# A nanobody against a bacterial thioesterase

A glutamate stands on one strand of this bacterial thioesterase, beside a patch of small and hydrophobic side chains and a loop carrying two more acids. Our starting nanobody meets it with an arginine and a histidine.

Target: MDALGHVNNCVFLEYLECARVGYFEATGWDSRDTTPTRQGPILVSQTFNYRRQLHYPAEVEVGVTCAEIRQRSFVLSYAVFKKESEELFGDGSTVLVWLDFAANKAVEIPPNVRAHLAQGQNGDGHQRKEGGWLT

Starting nanobody: DVQLQESGGGLVQAGGSLRLSCAASGSINDMIVMGWWRQAPGKEREFVARIFLNRSRHLADSVKGRFTISIDSAENTLALQMNRLKPEDTAVYYCFAYKGDSYWGQGTQVTVSS

Structures and outcomes here all come from a model's predictions, and none is measured. Numbering is sequential along each chain, not by an antibody scheme, and residues are the binder's unless marked as the target's.

The glutamate is target E61. CDR2 covers its strand, CDR1 lies over target S77 to F81, and CDR3 and the framework meet the acidic loop at target E84 and E86. Each variant is made from the best design so far, the incumbent, and compared with it.

## V to A at position 33, S to I at 56, R to I at 57, H to F at 58

V33 rests on target F81, while S56 and R57 have no steady partners. H58 hydrogen-bonds to target E61 and E84. This variant shows poorer predicted binding and is dropped.

A33 and F58 still touch target F81 and E61, respectively, but the pose shifts and I32 leaves target G63 and T65. Losing the histidine's hydrogen bonds may matter, though four simultaneous mutations obscure the cause.

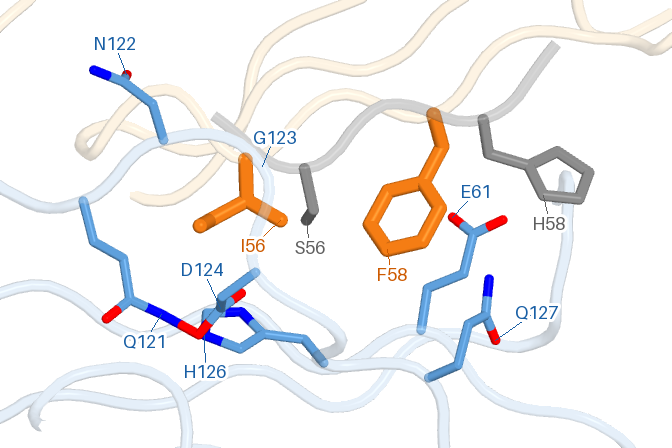
H to F at 58 and S to I at 56, with target E61 and Q121 to D124; old side chains are gray, new ones orange and target residues blue. The close-ups each come from a single predicted structure, whose polar contacts are dashed; some don't hold up in repeat predictions, and the text doesn't count them.

## R to I at position 50, L to R at 53, S to N at 56, F to L at 96

R50 forms a salt bridge with target E61 and hydrogen-bonds to the backbone of target K82 and S85. L53 touches target T65, F96 touches target E86, and S56 is free. Per the model, these mutations probably impair recognition severely, so the incumbent stays.

No reliable pose emerges. Isoleucine can replace none of the arginine's polar bonds, making it a plausible but unproven culprit.

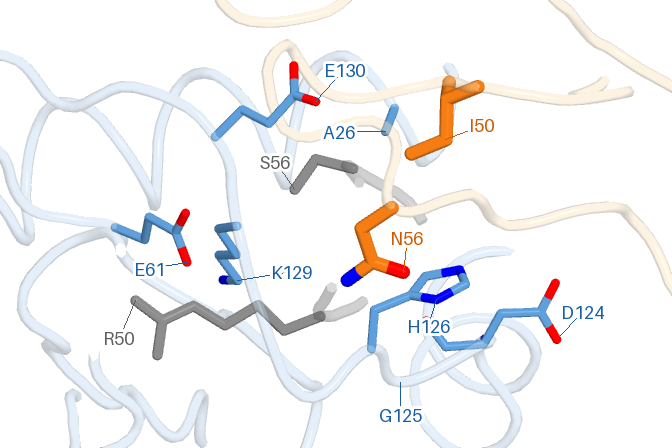
S to N at 56 and R to I at 50, with target A26, E61 and D124 to H126.

## L to Q at position 59

L59, in CDR2, only grazes target E84. With glutamine here, the binder is predicted to grip better, and this variant becomes the incumbent.

Q59 is just as peripheral, and H58 loses its contacts with target K83 and E84. The contacts do not explain the gain.

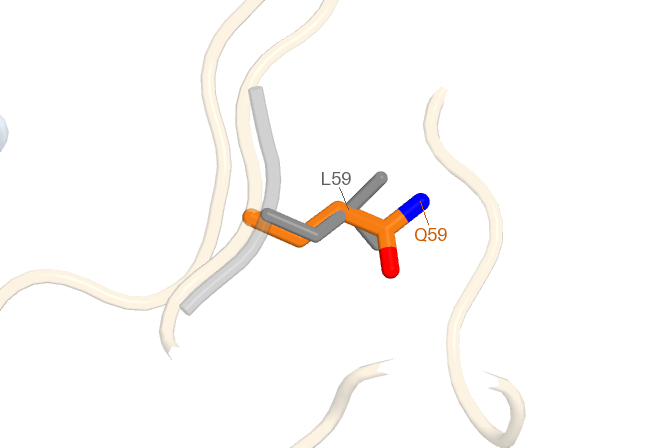
L to Q at 59, with no target residue close enough to draw.

## L to G at position 53

L53 leans against target T65 from CDR2. Applied to the incumbent, glycine favors predicted binding and is carried forward.

G53 lightly touches target Y23, V64, G120 and Q121. S73 gains a hydrogen bond to target N122, while W37 loses one to target E86. Removing the side chain may let the loop settle closer to the strand.

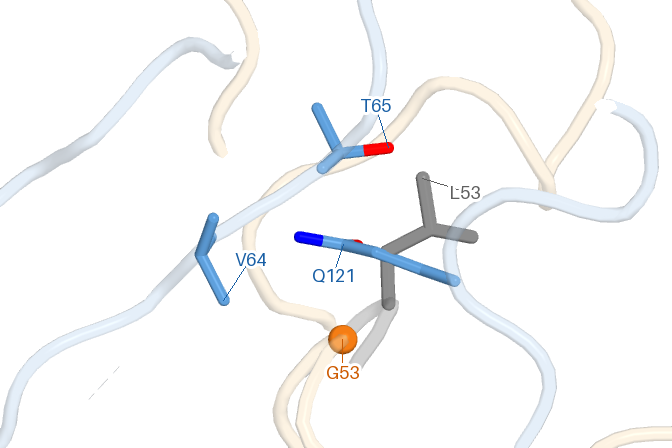
L to G at 53, with target V64, T65 and Q121.

## H to F at position 58

H58 now both packs against and hydrogen-bonds to target E61. The phenylalanine variant shows poorer computed binding and is set aside.

F58 keeps the packing but cannot donate a hydrogen bond, and binder D61 comes near the like charge of target E84. This acidic region probably prefers a polar ring.

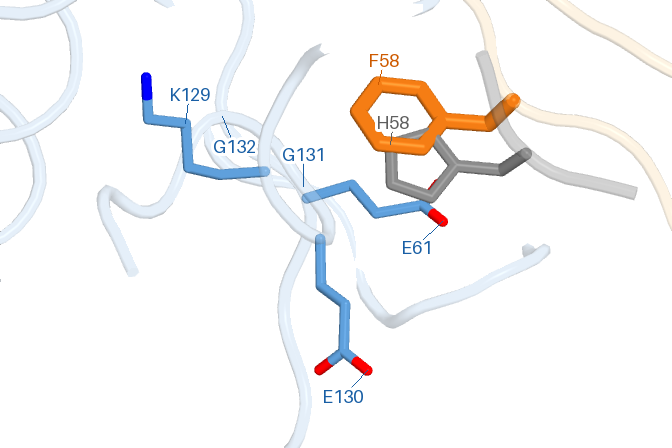
H to F at 58, with target E61 and K129 to G132.

## S to I at position 56

S56, in CDR2, has no lasting target contact. Per the model, isoleucine probably leaves recognition intact, and the incumbent stays.

I56 finds no partner either, although N29 now touches target N122. A hydrophobic side chain presumably earns little with nothing to pack against.

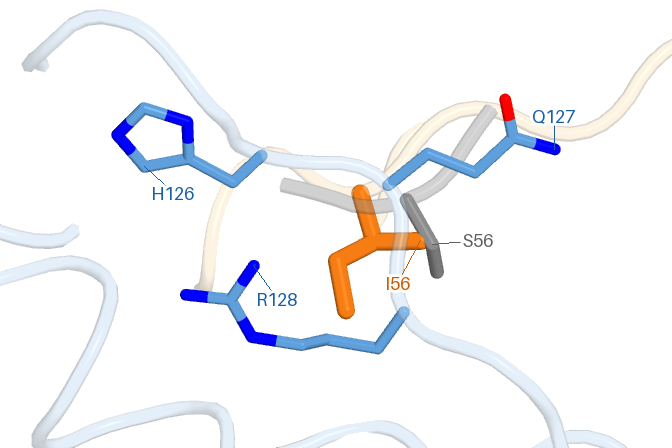
S to I at 56, with target H126, Q127 and R128.

## I to V at position 32

I32 of CDR1 covers target G63, T65, S77, Y78 and A79. With valine, the modelled grip is about the same, so we keep the incumbent.

V32, one carbon smaller, retains target G63, S77 and A79. These seem to be the core of the patch, which either branched side chain can fill.

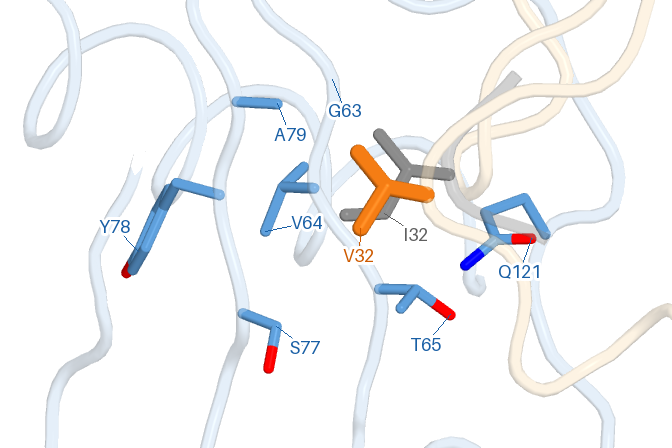
I to V at 32, with target G63 to T65 and S77 to A79.

## R to I at position 57

In the incumbent, R57 forms a salt bridge with target D124. Isoleucine is predicted to be binding-neutral and is not adopted.

I57 has no steady contact, while F52 and N54 pick up neighbors of target D124. That salt bridge may be too exposed to water to contribute much.

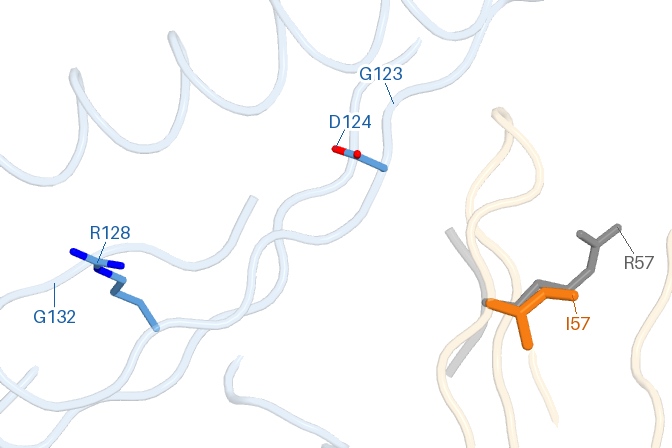
R to I at 57, with target G123, D124, R128 and G132.

## D to A at position 30, R to Y at 50, N to K at 54, H to R at 58

D30 brushes target T65, and N54 brushes target Y23 and V64. R50 and H58 both hold target E61. This variant shows far poorer predicted binding and is discarded.

The model cannot place it with confidence. Both partners of the glutamate change together, and an arginine at 58 may be unable to stand in for the one at 50.

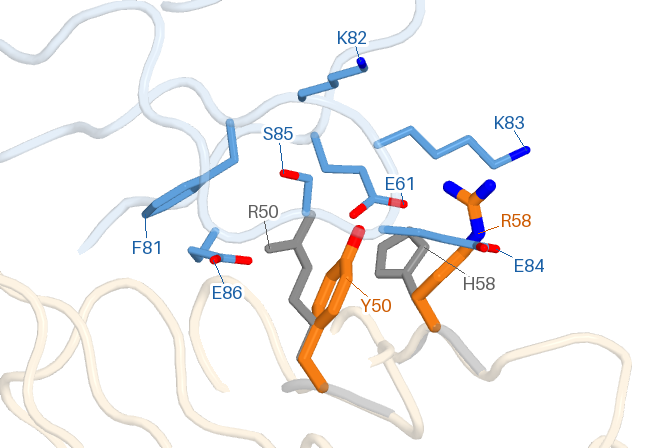
R to Y at 50 and H to R at 58, laid onto the earlier design's pose, with target E61 and F81 to E86.

## I to Q at position 32, R to Y at 50, F to Y at 52, F to W at 96

I32 covers its strand patch, R50 pairs with target E61, and F96 touches target E86. F52 lies across target E61, V62, G63 and F81. Per the model, the mutations probably damage recognition badly, and the incumbent stands.

The pose is uncertain. Adding polar groups at packed positions while removing the salt bridge could explain the loss, but no mutation is isolated.

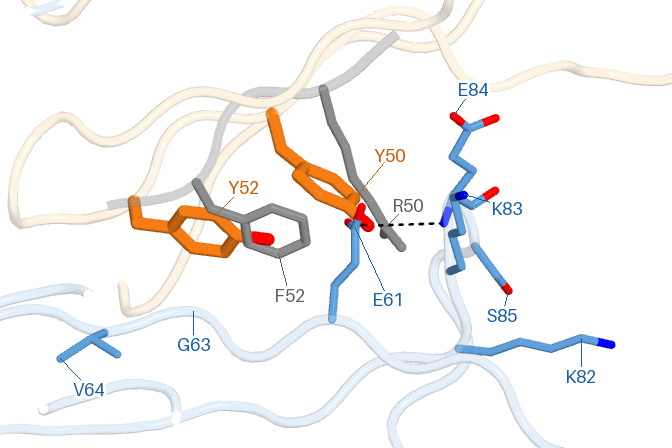
R to Y at 50 and F to Y at 52, with target E61, G63, V64 and K82 to S85.

## R to G at position 55

R55, in CDR2, hydrogen-bonds to the backbone of target N122. With glycine, the predicted grip is about the same, and the incumbent remains.

G55 merely skims target Q121 and G123, suggesting that the bond to this target loop is dispensable.

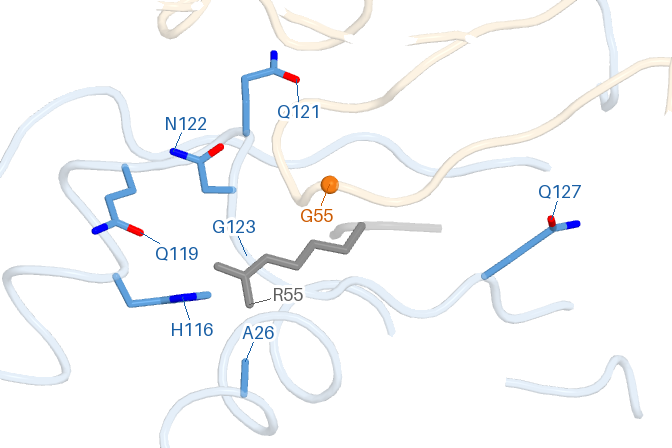
R to G at 55, with target Q119 and Q121 to G123.

## D to T at position 30, I to Y at 32, F to R at 52, G to F at 53

I32 and F52 pack on the target strands, while D30 grazes target T65 and G53 grazes target V64. Applied to the incumbent, these mutations strongly disfavor predicted binding and are dropped.

No trustworthy pose results, even with R50 present. New rings at 32 and 53 may crowd the strands, and arginine may pack poorly at 52.

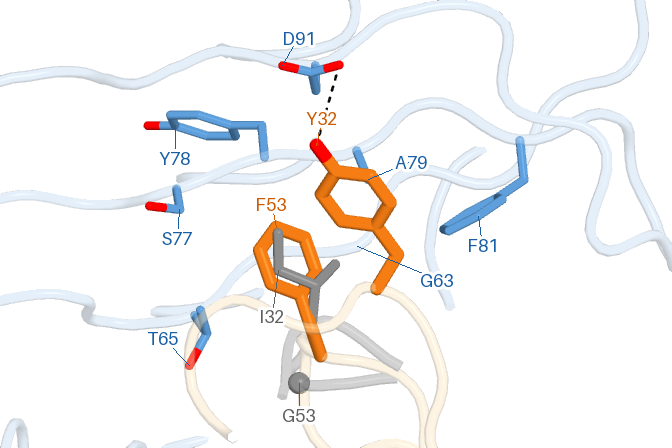
I to Y at 32 and G to F at 53, with target G63, T65, S77 to A79 and F81.

## N to T at position 29, V to F at 33, N to V at 54, R to Y at 55

N29 makes a backbone hydrogen bond with target T65, and V33 touches target F81. N54 skims target Y23 and V64, and R55 bonds to target N122. This variant shows poorer modelled binding and is not kept.

T29 loses contact, V54 and Y55 scarcely reach the target, and F33 stays on target F81. The pose shifts, and R50 loses its bonds to the target backbone. The larger F33 might lever the binder aside, though the other mutations could contribute.

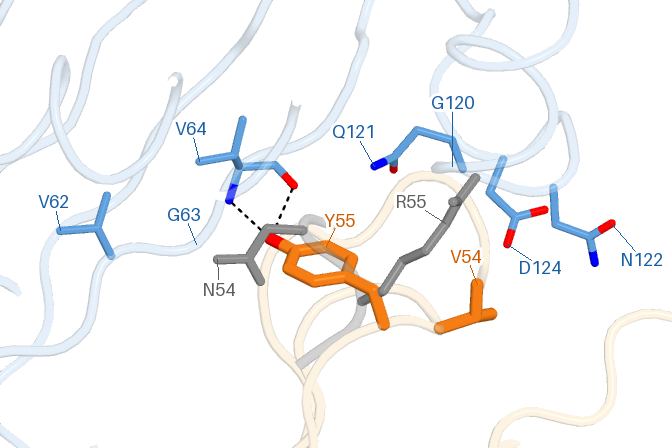
R to Y at 55 and N to V at 54, with target V62 to V64 and G120 to N122.

## I to Q at position 28, I to Y at 32, R to T at 50, F to Y at 52

I28 just reaches target Q121, I32 and F52 cover the strands, and R50 holds target E61. Per the model, this set probably impairs recognition greatly, leaving the incumbent in place.

The model finds no dependable pose. Three central residues change at once, so lost charge pairing cannot be separated from disturbed packing.

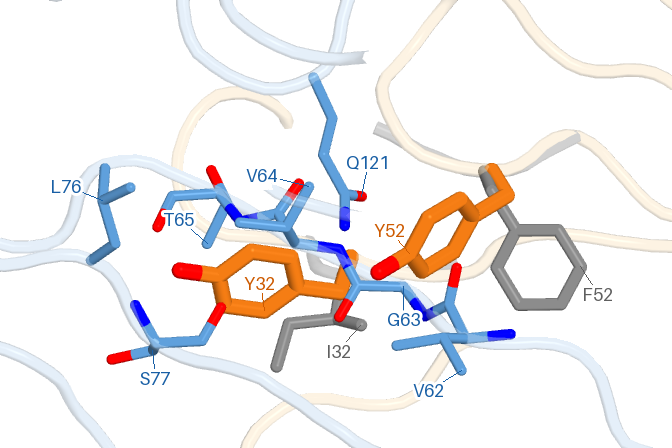
F to Y at 52 and I to Y at 32, laid onto the earlier design's pose, with target V62 to T65, L76 and S77.

## I to Y at position 51

I51, in CDR2, makes no regular contact with the target. With tyrosine, the computed grip is about the same, and we keep the incumbent.

Y51 packs against target Q121, but F52 leaves target G63 and F81, and H58 moves its hydrogen bond from target E61 to E84. Gains and losses may cancel.

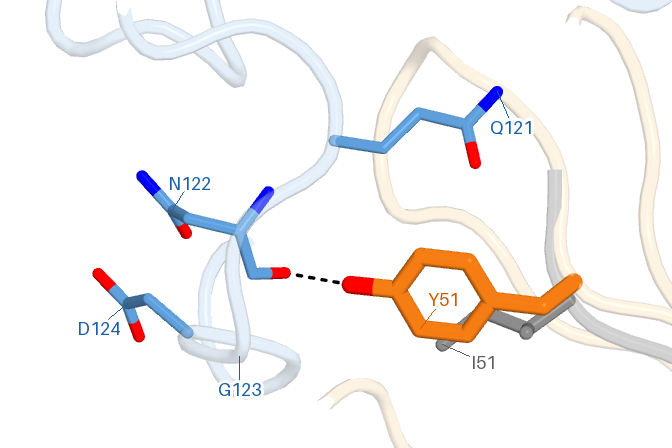
I to Y at 51, with target Q121 to D124.

## V to S at position 33

V33 sits against the ring of target F81. Serine is binding-neutral in the prediction and is not carried forward.

S33 still touches that ring, and R50 now does too. A small side chain appears sufficient here, even a polar one.

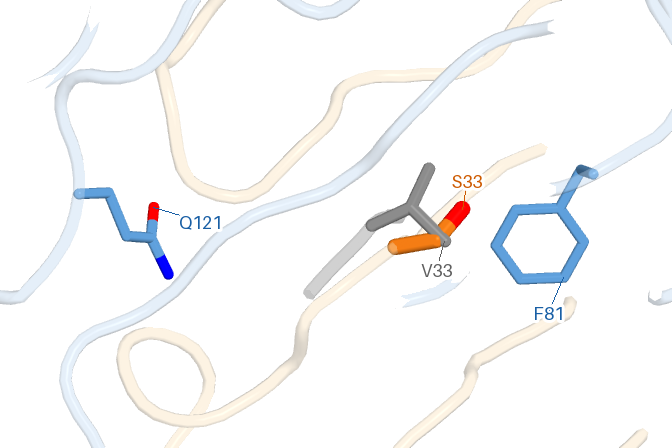
V to S at 33, with target F81 and Q121.

## I to V at position 32, V to A at 33, N to D at 54, Q to L at 59

I32 covers its strand patch and V33 meets target F81. N54 lightly touches target Y23 and V64, and Q59 grazes target E84. This variant shows better predicted binding and becomes the incumbent.

V32 and A33 keep most of that packing, and L59 remains peripheral. D54 packs on target Y23 and V64, and both G53 and D54 form backbone-to-backbone hydrogen bonds with target V64. W37 regains its bond to target E86, while R50 loses one to target K82. Smaller CDR1 side chains may let CDR2 close onto the strand, but no single mutation can take the credit.

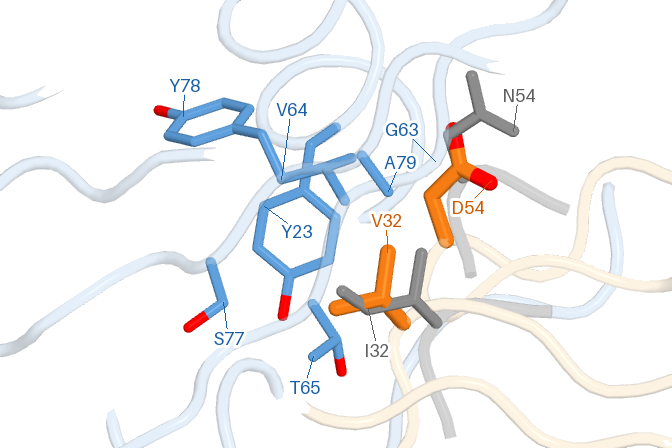
I to V at 32 and N to D at 54, with target Y23, G63 to T65 and S77 to A79.

## What this target wants from a binder

That last variant is the best overall, with a confidently modelled interface and far better predicted binding than the start. It carries V32, A33, G53 and D54, with position 59 back to leucine.

Final nanobody: DVQLQESGGGLVQAGGSLRLSCAASGSINDMVAMGWWRQAPGKEREFVARIFGDRSRHLADSVKGRFTISIDSAENTLALQMNRLKPEDTAVYYCFAYKGDSYWGQGTQVTVSS

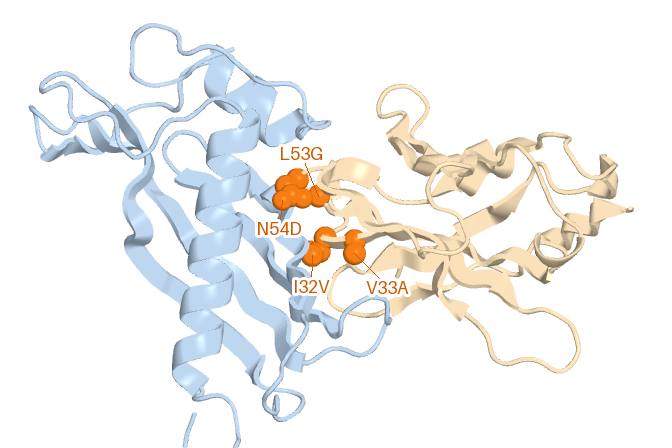
The final complex, with the target pale blue, the binder pale orange and side chains that differ from the start as orange spheres.

The predictions favor polar partners for the target's acids: R50 and H58 at target E61, and framework W37 and R45 at target E86. Every variant replacing R50 fares far worse, though always with other mutations present.

Against the strands, they favor valine or isoleucine at 32, a small residue at 33, and glycine at 53, where the backbone can pair with target V64 alongside D54. F52, F96 and Y98 supply aromatic packing around target F81. Positions 55 to 57 each tolerate a single substitution, without predicted gain.

The predictions argue against phenylalanine at 58. Less certainly, since the evidence comes from combined mutations, they discourage replacing R50 or F52 and adding bulk at 32, 33 or 53.